Designing a minibinder against a phage portal protein

The surface that this binder covers on its target, a phage portal protein, is mostly helical, with nonpolar side chains bordered by charged and polar ones. The binder is a minibinder of 87 residues. All structures and binding outcomes described here come from computation, not from measurement.

Target sequence: MAISDFLLENVQQEETKEVHLKRFKSPFVIRSIDESLNDTLKKRATIKKKNRQGVAIPEFNNDKYIDSLMSACVITPDLKDAQLQESYRTVGDEAATLKAMLKIGEYATLMQEIQSLNGFDEDINDLVEEAKND

Starting binder: SEQLRRAREEMRRIVRRLRRIMRRLRKKLNLSQLFYKMLVVIQRVLDLHEKDYGVEIVGFEGEKTEDSVTFRFRIKGDDEVFVITRN

Folding the sequences together gives this model.
Amino acid sequence: MAISDFLLENVQQEETKEVHLKRFKSPFVIRSIDESLNDTLKKRATIKKKNRQGVAIPEFNNDKYIDSLMSACVITPDLKDAQLQESYRTVGDEAATLKAMLKIGEYATLMQEIQSLNGFDEDINDLVEEAKND
Amino acid sequence: SEQLRRAREEMRRIVRRLRRIMRRLRKKLNLSQLFYKMLVVIQRVLDLHEKDYGVEIVGFEGEKTEDSVTFRFRIKGDDEVFVITRN
């Protein structure tokens, strides 16, 4: 085993995938993220709330985490593009832009693809099989 | 039609299984996590059902509120509305 096989320059750092949604002429392009960025997104989604005793305890906001993960993983279209944001009336908000662009089923499809690319959502196939066959 | 009858009867069984799955997942997931996971699962199950029985699913809606997650849909040509909900 050679340590050179693990050096940054010798390892594929990013996976990408095209996701085709029928309403759009061009495919979305998504990417994988590393654990460092994922940790950052989790921390940003964690807020401190006071319990009944007035003690500040952390509370994880899963919706905020999911929306920020989606925004971080979509590289095409560029969610920071001013023309795009203006078109959906969501200037200054990448996550809101993506959500305004997509129907509920399209957002879920993109989320499944992002989670699959990042290795988060391994049990979906088992659940589908359970529903169909029990 | 006989095709439609068989598709409807199997969908009733599928819905019972989806309700069981949702109940199990709700023990581990908050409503937001549950909504998005089940949205994906249900869509794929419905796509397979369309293929297996040669039917079209119409009126698919998913709704998440502060208190509940609900999915509804029907088979085109049939008046039964399938509803899956969890608090």
């Amino acid at each position: 085993m050679a340590i050179s096989d693990f050096l940054l320059e010798n390892v594929q750092q990013e996976e990408t995938k095209e996701v085709h949604l029928k309403r759009f002429k061009s495919p979305f392009v998504i990417r994988s993220i590393d654990e460092s960025l994922n940790d950052t997104l989790k921390k940003r989604a964690t807020i401190k709330k006071k319990n009944r005793q007035g003690v500040a305890i952390p509370e994880f906001n899963n919706d905020k985490y999911i929306d920020s993960l989606m925004s971080a993983c979509v590289i095409t279209p560029d969610l920071k593009d001013a023309q795009l944001q203006e078109s959906y009336r969501t200037v200054g908000d990448e996550a809101a832009t993506l959500k305004a662009m997509l129907k509920i089923g399209e957002y879920a499809t993109l989320m499944q693809e992002i989670q699959s690319l990042n290795g988060f959502d391994e049990d979906i196939n088992d659940l589908v099989e359970e529903a169909k066959n029990d | 039609s006989e095709q439609l009858r068989r598709a409807r009867e199997e969908m009733r069984r599928i819905v019972r299984r989806l309700r069981r799955i949702m109940r199990r997942l709700r023990k581990k997931l908050n409503l937001s996590q549950l909504f998005y996971k089940m949205l994906v699962v249900i869509q794929r199950v419905l796509d397979l059902h369309e293929k297996d029985y040669g039917v079209e699913i119409v009126g698919f809606e998913g709704e998440k509120t502060e208190d509940s997650v609900t999915f509804r849909f029907r088979i085109k040509g049939d008046d039964e509305v399938f509803v899956i909900t969890r608090n």

The binder's first helix lies along the target's C-terminal end, from E130 to D134. Its second helix lays nonpolar side chains against target I104, A108, M111, I124, L127 and V128, and hydrogen bonds to target N62, D63 and N125. Each step mutates the baseline, the best design so far, and is compared with it. Mutated positions always belong to the binder.

What happens with F to Y at position 35 and K to G at position 37? The design ranks about the same, so the baseline stays. Binder K37 gives up a salt bridge to target D123 and contact with I124 and L127. The binder shifts, and its ring at 35 moves from target I104 to K42. New contacts with target F120 and E122 may offset the losses.

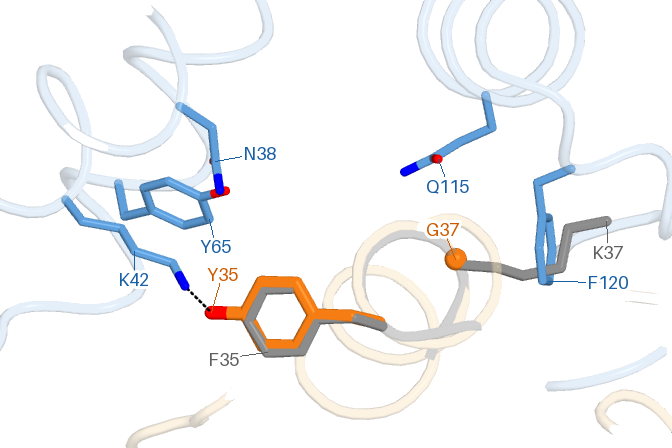
F to Y at position 35 and K to G at position 37, with the old binder overlaid on the new pose, old side chains gray, new ones orange, and target N38, K42, Y65, Q115 and F120 blue. Each close-up shows one of several predicted models, with close polar atoms joined by dashes; a bond that most other predictions lack is treated as absent in the text.

Does R to Q at position 86 matter? It is predicted to be harmless, with no gain, and is not kept. Neither side chain holds a steady contact with the target from this site in the third strand.

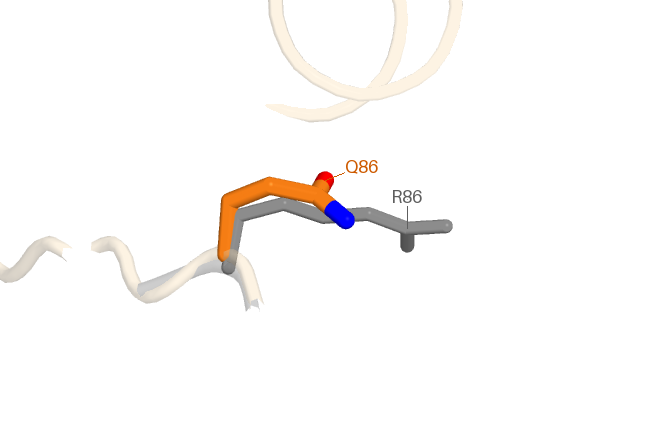
R to Q at position 86, with the old binder overlaid on the new pose and no target residue near enough to draw.

How does R to K at position 20 fare? Predicted affinity is essentially unchanged, and the baseline stands. In the first helix, R20 forms salt bridges with target E130 and D134. Lysine keeps the charge but sustains neither, which suggests these pairings contribute little.

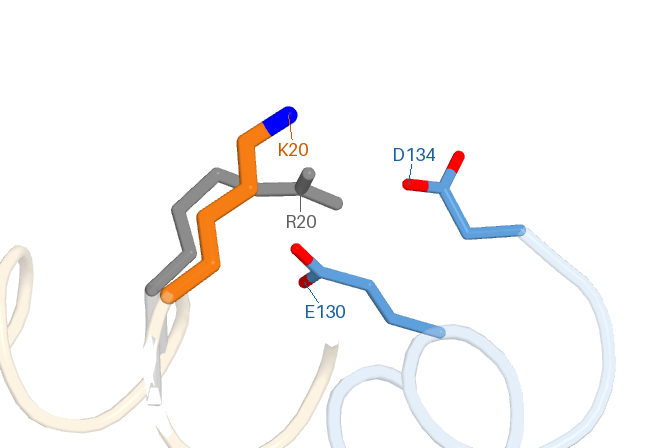
R to K at position 20, beside target E130 and D134.

What about R to Y at position 17 with R to A at position 44? The pair ranks lower and is dropped. Binder R17 hydrogen bonds to the backbone of target A131 and K132, and binder R44 to target N125. The variant cannot be placed reliably, perhaps because it loses these long hydrogen bond donors, though either mutation could be responsible.

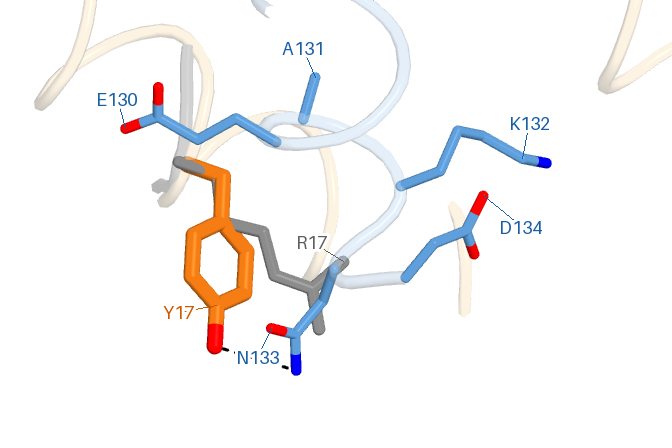
R to Y at position 17, with target residues E130 through D134.

What follows from R to G at position 20 and V to P at position 45? They are predicted to destabilize the complex greatly and are discarded. Binder V45 rests against target V128 in the baseline, while the variant has no dependable placement. Proline lacks the backbone hydrogen a helix needs and glycine adds flexibility, so both contact helices may be weakened.

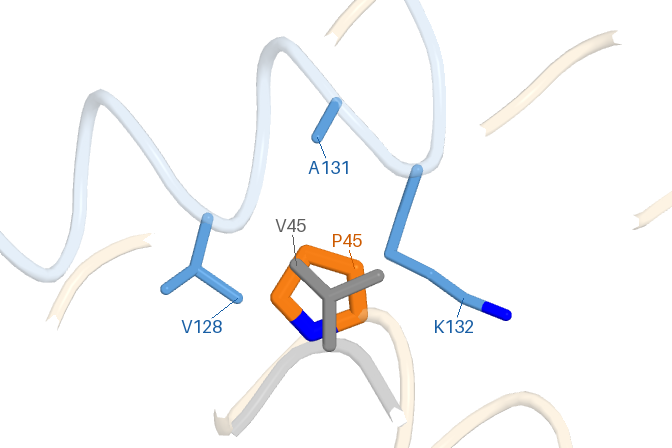
V to P at position 45, overlaid on the earlier pose, with target V128, A131 and K132.

And R to M at position 20? The predicted effect is neutral, so arginine stays. Uncharged methionine loses the salt bridges to target E130 and D134 and finds no lasting substitute, again suggesting they are dispensable.

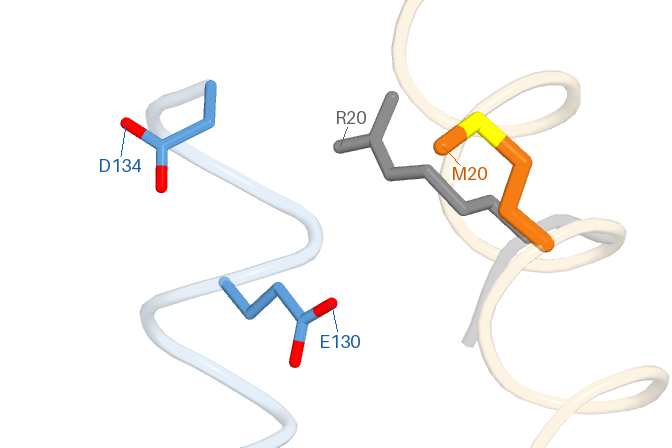
R to M at position 20, beside target E130 and D134.

How do I to E at position 14 and K to L at position 37 compare with the baseline? They rank about level with it and are not adopted. Binder I14 only grazes the target, whereas E14 forms a salt bridge with target K132. Binder L37 loses the bridge to target D123 but still meets I124 and L127 and adds E122. These gains and losses may cancel.

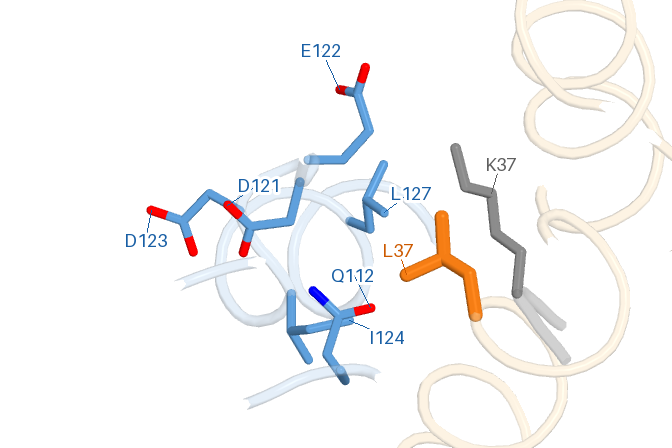
K to L at position 37, with target residues including E122, D123, I124 and L127.

What comes of R to I at position 17 and V to D at position 41? Predicted affinity is lower, and the baseline holds. Isoleucine cannot make arginine's hydrogen bonds to the target backbone, and aspartate puts a charge where binder V41 meets nonpolar target I124, L127 and V128. Either could explain why no clear binding arrangement emerges.

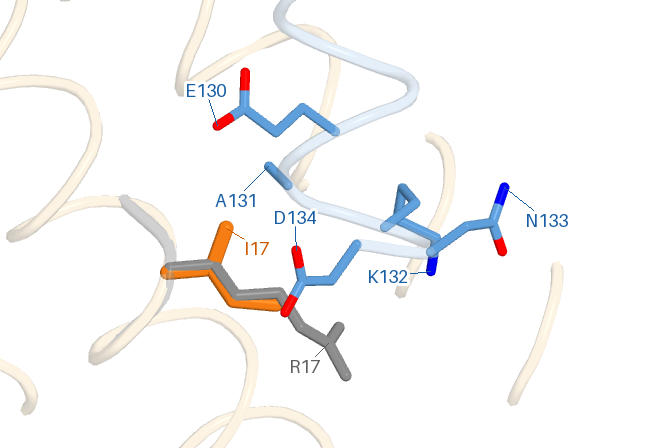
R to I at position 17, overlaid on the earlier pose, with target E130 through D134.

What does V to W at position 41 do alone? It is predicted to be very harmful and is rejected. The binder's placement becomes uncertain. Valine fits against target I124, L127 and V128, and tryptophan, though also hydrophobic, is probably too bulky for that space.

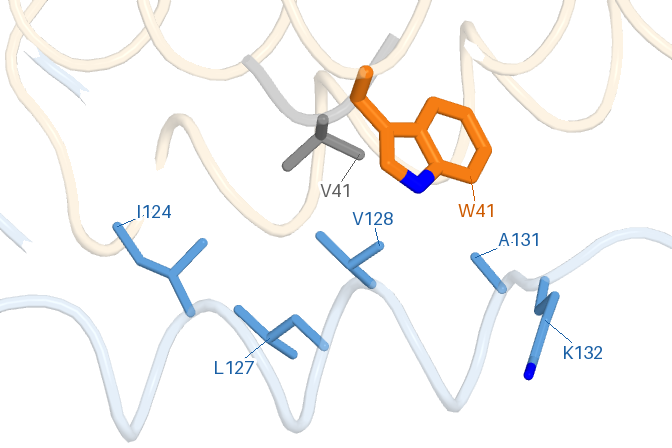
V to W at position 41, with target residues including I124, L127 and V128.

How does F to Y at position 35 fare by itself? It ranks higher and becomes the baseline. Y35 touches target I104 less than F35 does, so its own contacts do not explain the gain. A small adjustment nearby may: binder S32 gains a hydrogen bond to target N62, binder Y36 trades target Y107 for I66, and binder V40 reaches target M111. The result suggests that glycine at 37 cancels this benefit in the first step.

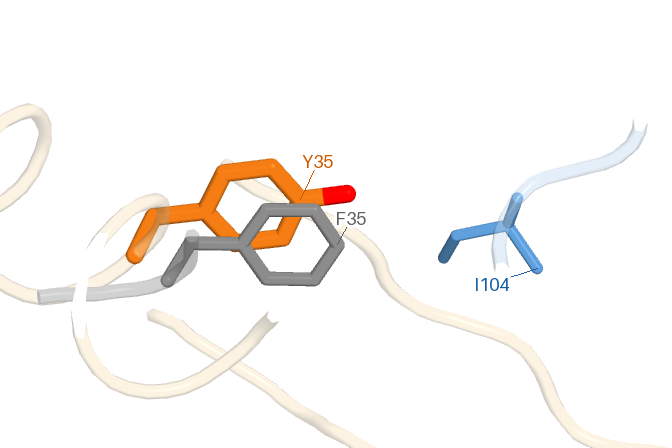
F to Y at position 35, beside target I104.

What is the effect of L to V at position 48 with E to V at position 63? The predicted effect is positive, and both mutations are carried forward. Binder V48 touches target K132 as leucine does, while position 63, in the first strand, has no steady contact before or after. Elsewhere, binder S32 adds a hydrogen bond to the backbone of target D63, and binder R44 meets target Q112. Valine suits strands and may support the fold, but neither mutation can be credited alone.

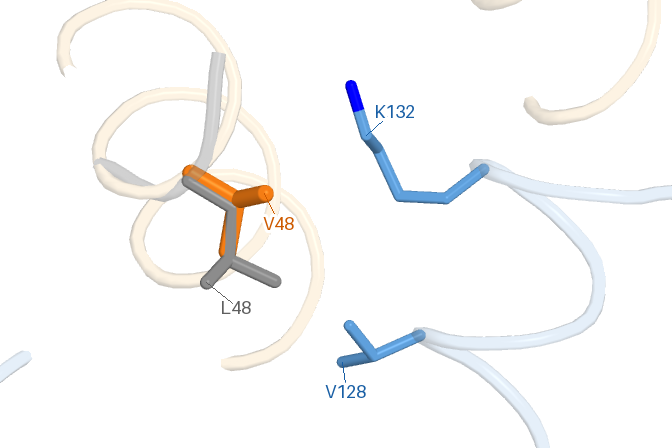
L to V at position 48, with target V128 and K132.

Where do L to I at position 25 and Q to N at position 33 lead? The design ranks far lower and is set aside. In the baseline, binder L25 brushes target L127 and binder Q33 lies against target N62. The variant has no trustworthy placement. Altered branching at 25 or shorter reach at 33 may disturb the fit, conservative as both mutations look.

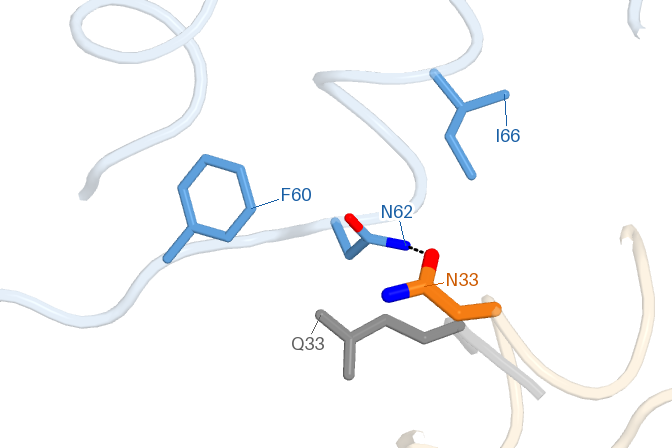
Q to N at position 33, with target F60, N62 and I66.

What about E to Y at position 10 and S to T at position 32? Predicted affinity is much lower, so neither is kept. Binder E10 hardly reaches target K132, but binder S32 hydrogen bonds to target N62 and D63. Threonine's extra methyl group might crowd that site, although with paired mutations and an unreliable complex the cause stays open.

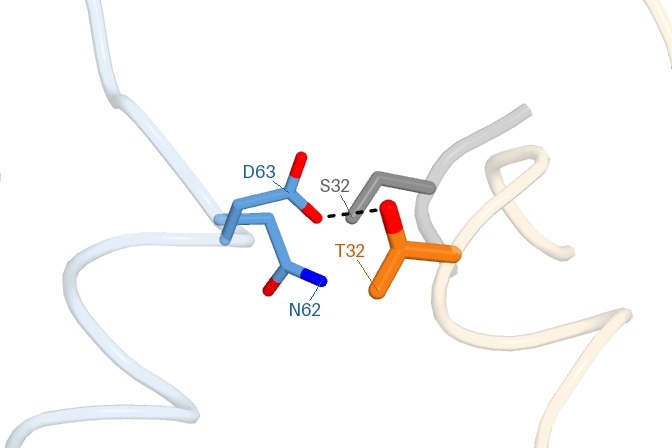
S to T at position 32, beside target N62 and D63.

How does the design respond to L to F at position 25 and L to W at position 39? The pair is predicted to destabilize the complex severely and is dropped. Binder L39 sits against target I104 and A108, and binder L25 lies at the edge of the interface. Large rings may not fit at one or both sites, which could be why no convincing arrangement is found.

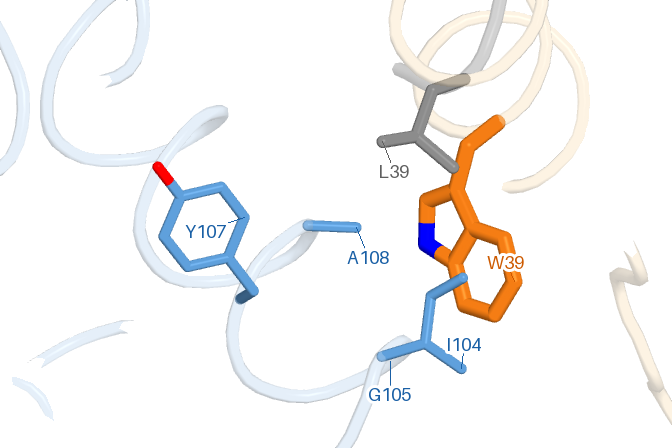
L to W at position 39, with target I104, G105, Y107 and A108.

What do Y to K at position 36 and V to D at position 48 bring? Their predicted effect is negative, and the baseline stays. Binder D48 gains a salt bridge to target K132, but K36 loses tyrosine's contacts with target I66 and M111. The binder shifts, and its S32 loses hydrogen bonds to target N62 and the D63 backbone. These losses plausibly outweigh the new bridge.

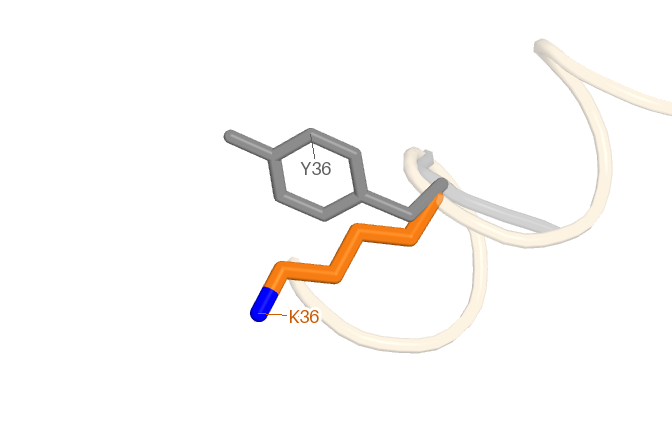
Y to K at position 36, with the old binder overlaid on the new pose and no target residue near enough to draw.

What if V to W at position 41 comes with G to R at position 62? This variant ranks far lower and is rejected. It cannot be placed with confidence, and tryptophan probably crowds the nonpolar target patch again. Binder G62 only skims target I104, and any added cost of arginine there is unclear.

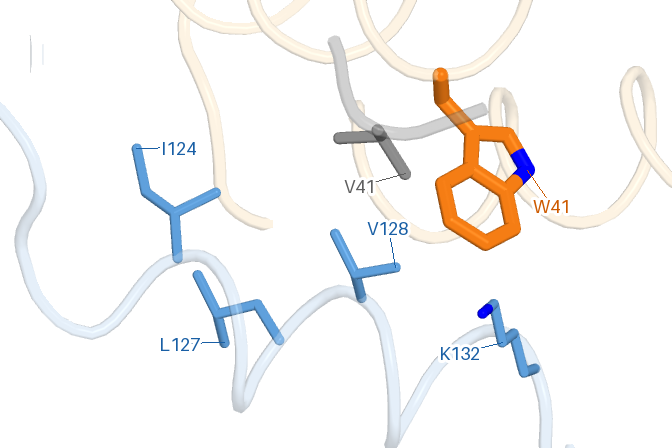
V to W at position 41, with target I124, L127, V128 and K132.

How does V to D at position 48 fare with G to N at position 54? The pair is predicted to be helpful and becomes the baseline. Binder D48 keeps the contact with target K132 and adds a salt bridge, while loop position 54 makes no steady contact either way. Charge pairing is a plausible cause, but it is not isolated, and the same bridge does not rescue the variant with lysine at 36.

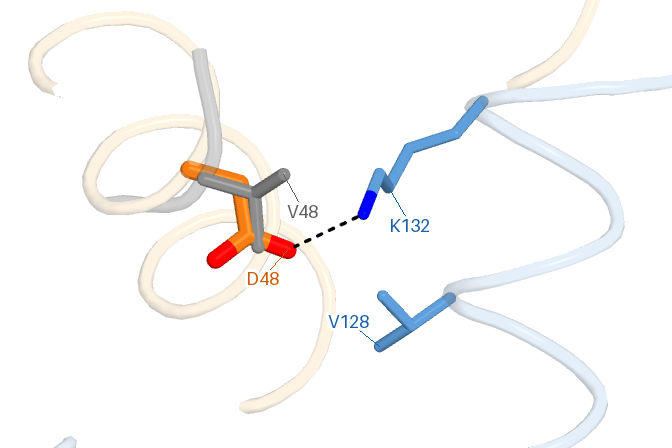
V to D at position 48, with target V128 and K132.

This baseline is the best design overall. It carries Y35, D48, N54 and V63, ranks far higher than the start, and has a confidently predicted interface.

Final binder: SEQLRRAREEMRRIVRRLRRIMRRLRKKLNLSQLYYKMLVVIQRVLDDHEKDYNVEIVGFEGVKTEDSVTFRFRIKGDDEVFVITRN

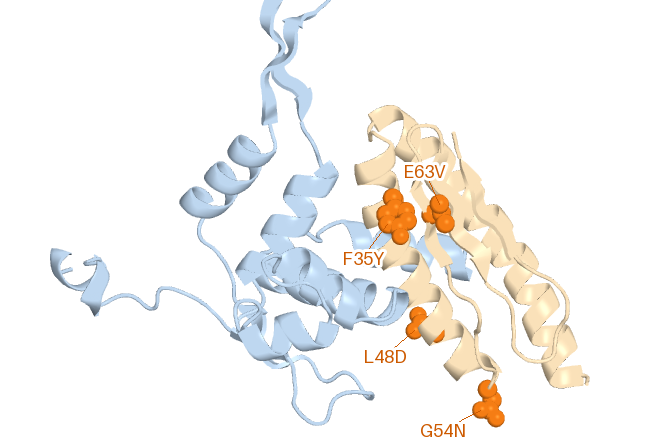
The whole final complex, with the target pale blue, the binder pale orange, and side chains that differ from the start as orange spheres.

The predictions favor a binder whose second helix carries the interface. Modestly sized nonpolar residues, L39, V40, V41 and V45, cover target I104, A108, M111, I124, L127 and V128, and the binder's aromatic Y36 meets target I66 and M111. Tyrosine is preferred to phenylalanine at 35. Evidence from paired mutations supports keeping binder S32 and Q33 near target N62, keeping the hydrogen bonding arginines at 17 and 44, and placing an acid at 48 opposite target K132. Positions 20 and 86 tolerate the single substitutions tried. The clearest thing to avoid is bulk at 41. With less certainty, the predictions also argue against charge at 41, lysine at 36, large rings at 25 and 39, and proline within the second helix.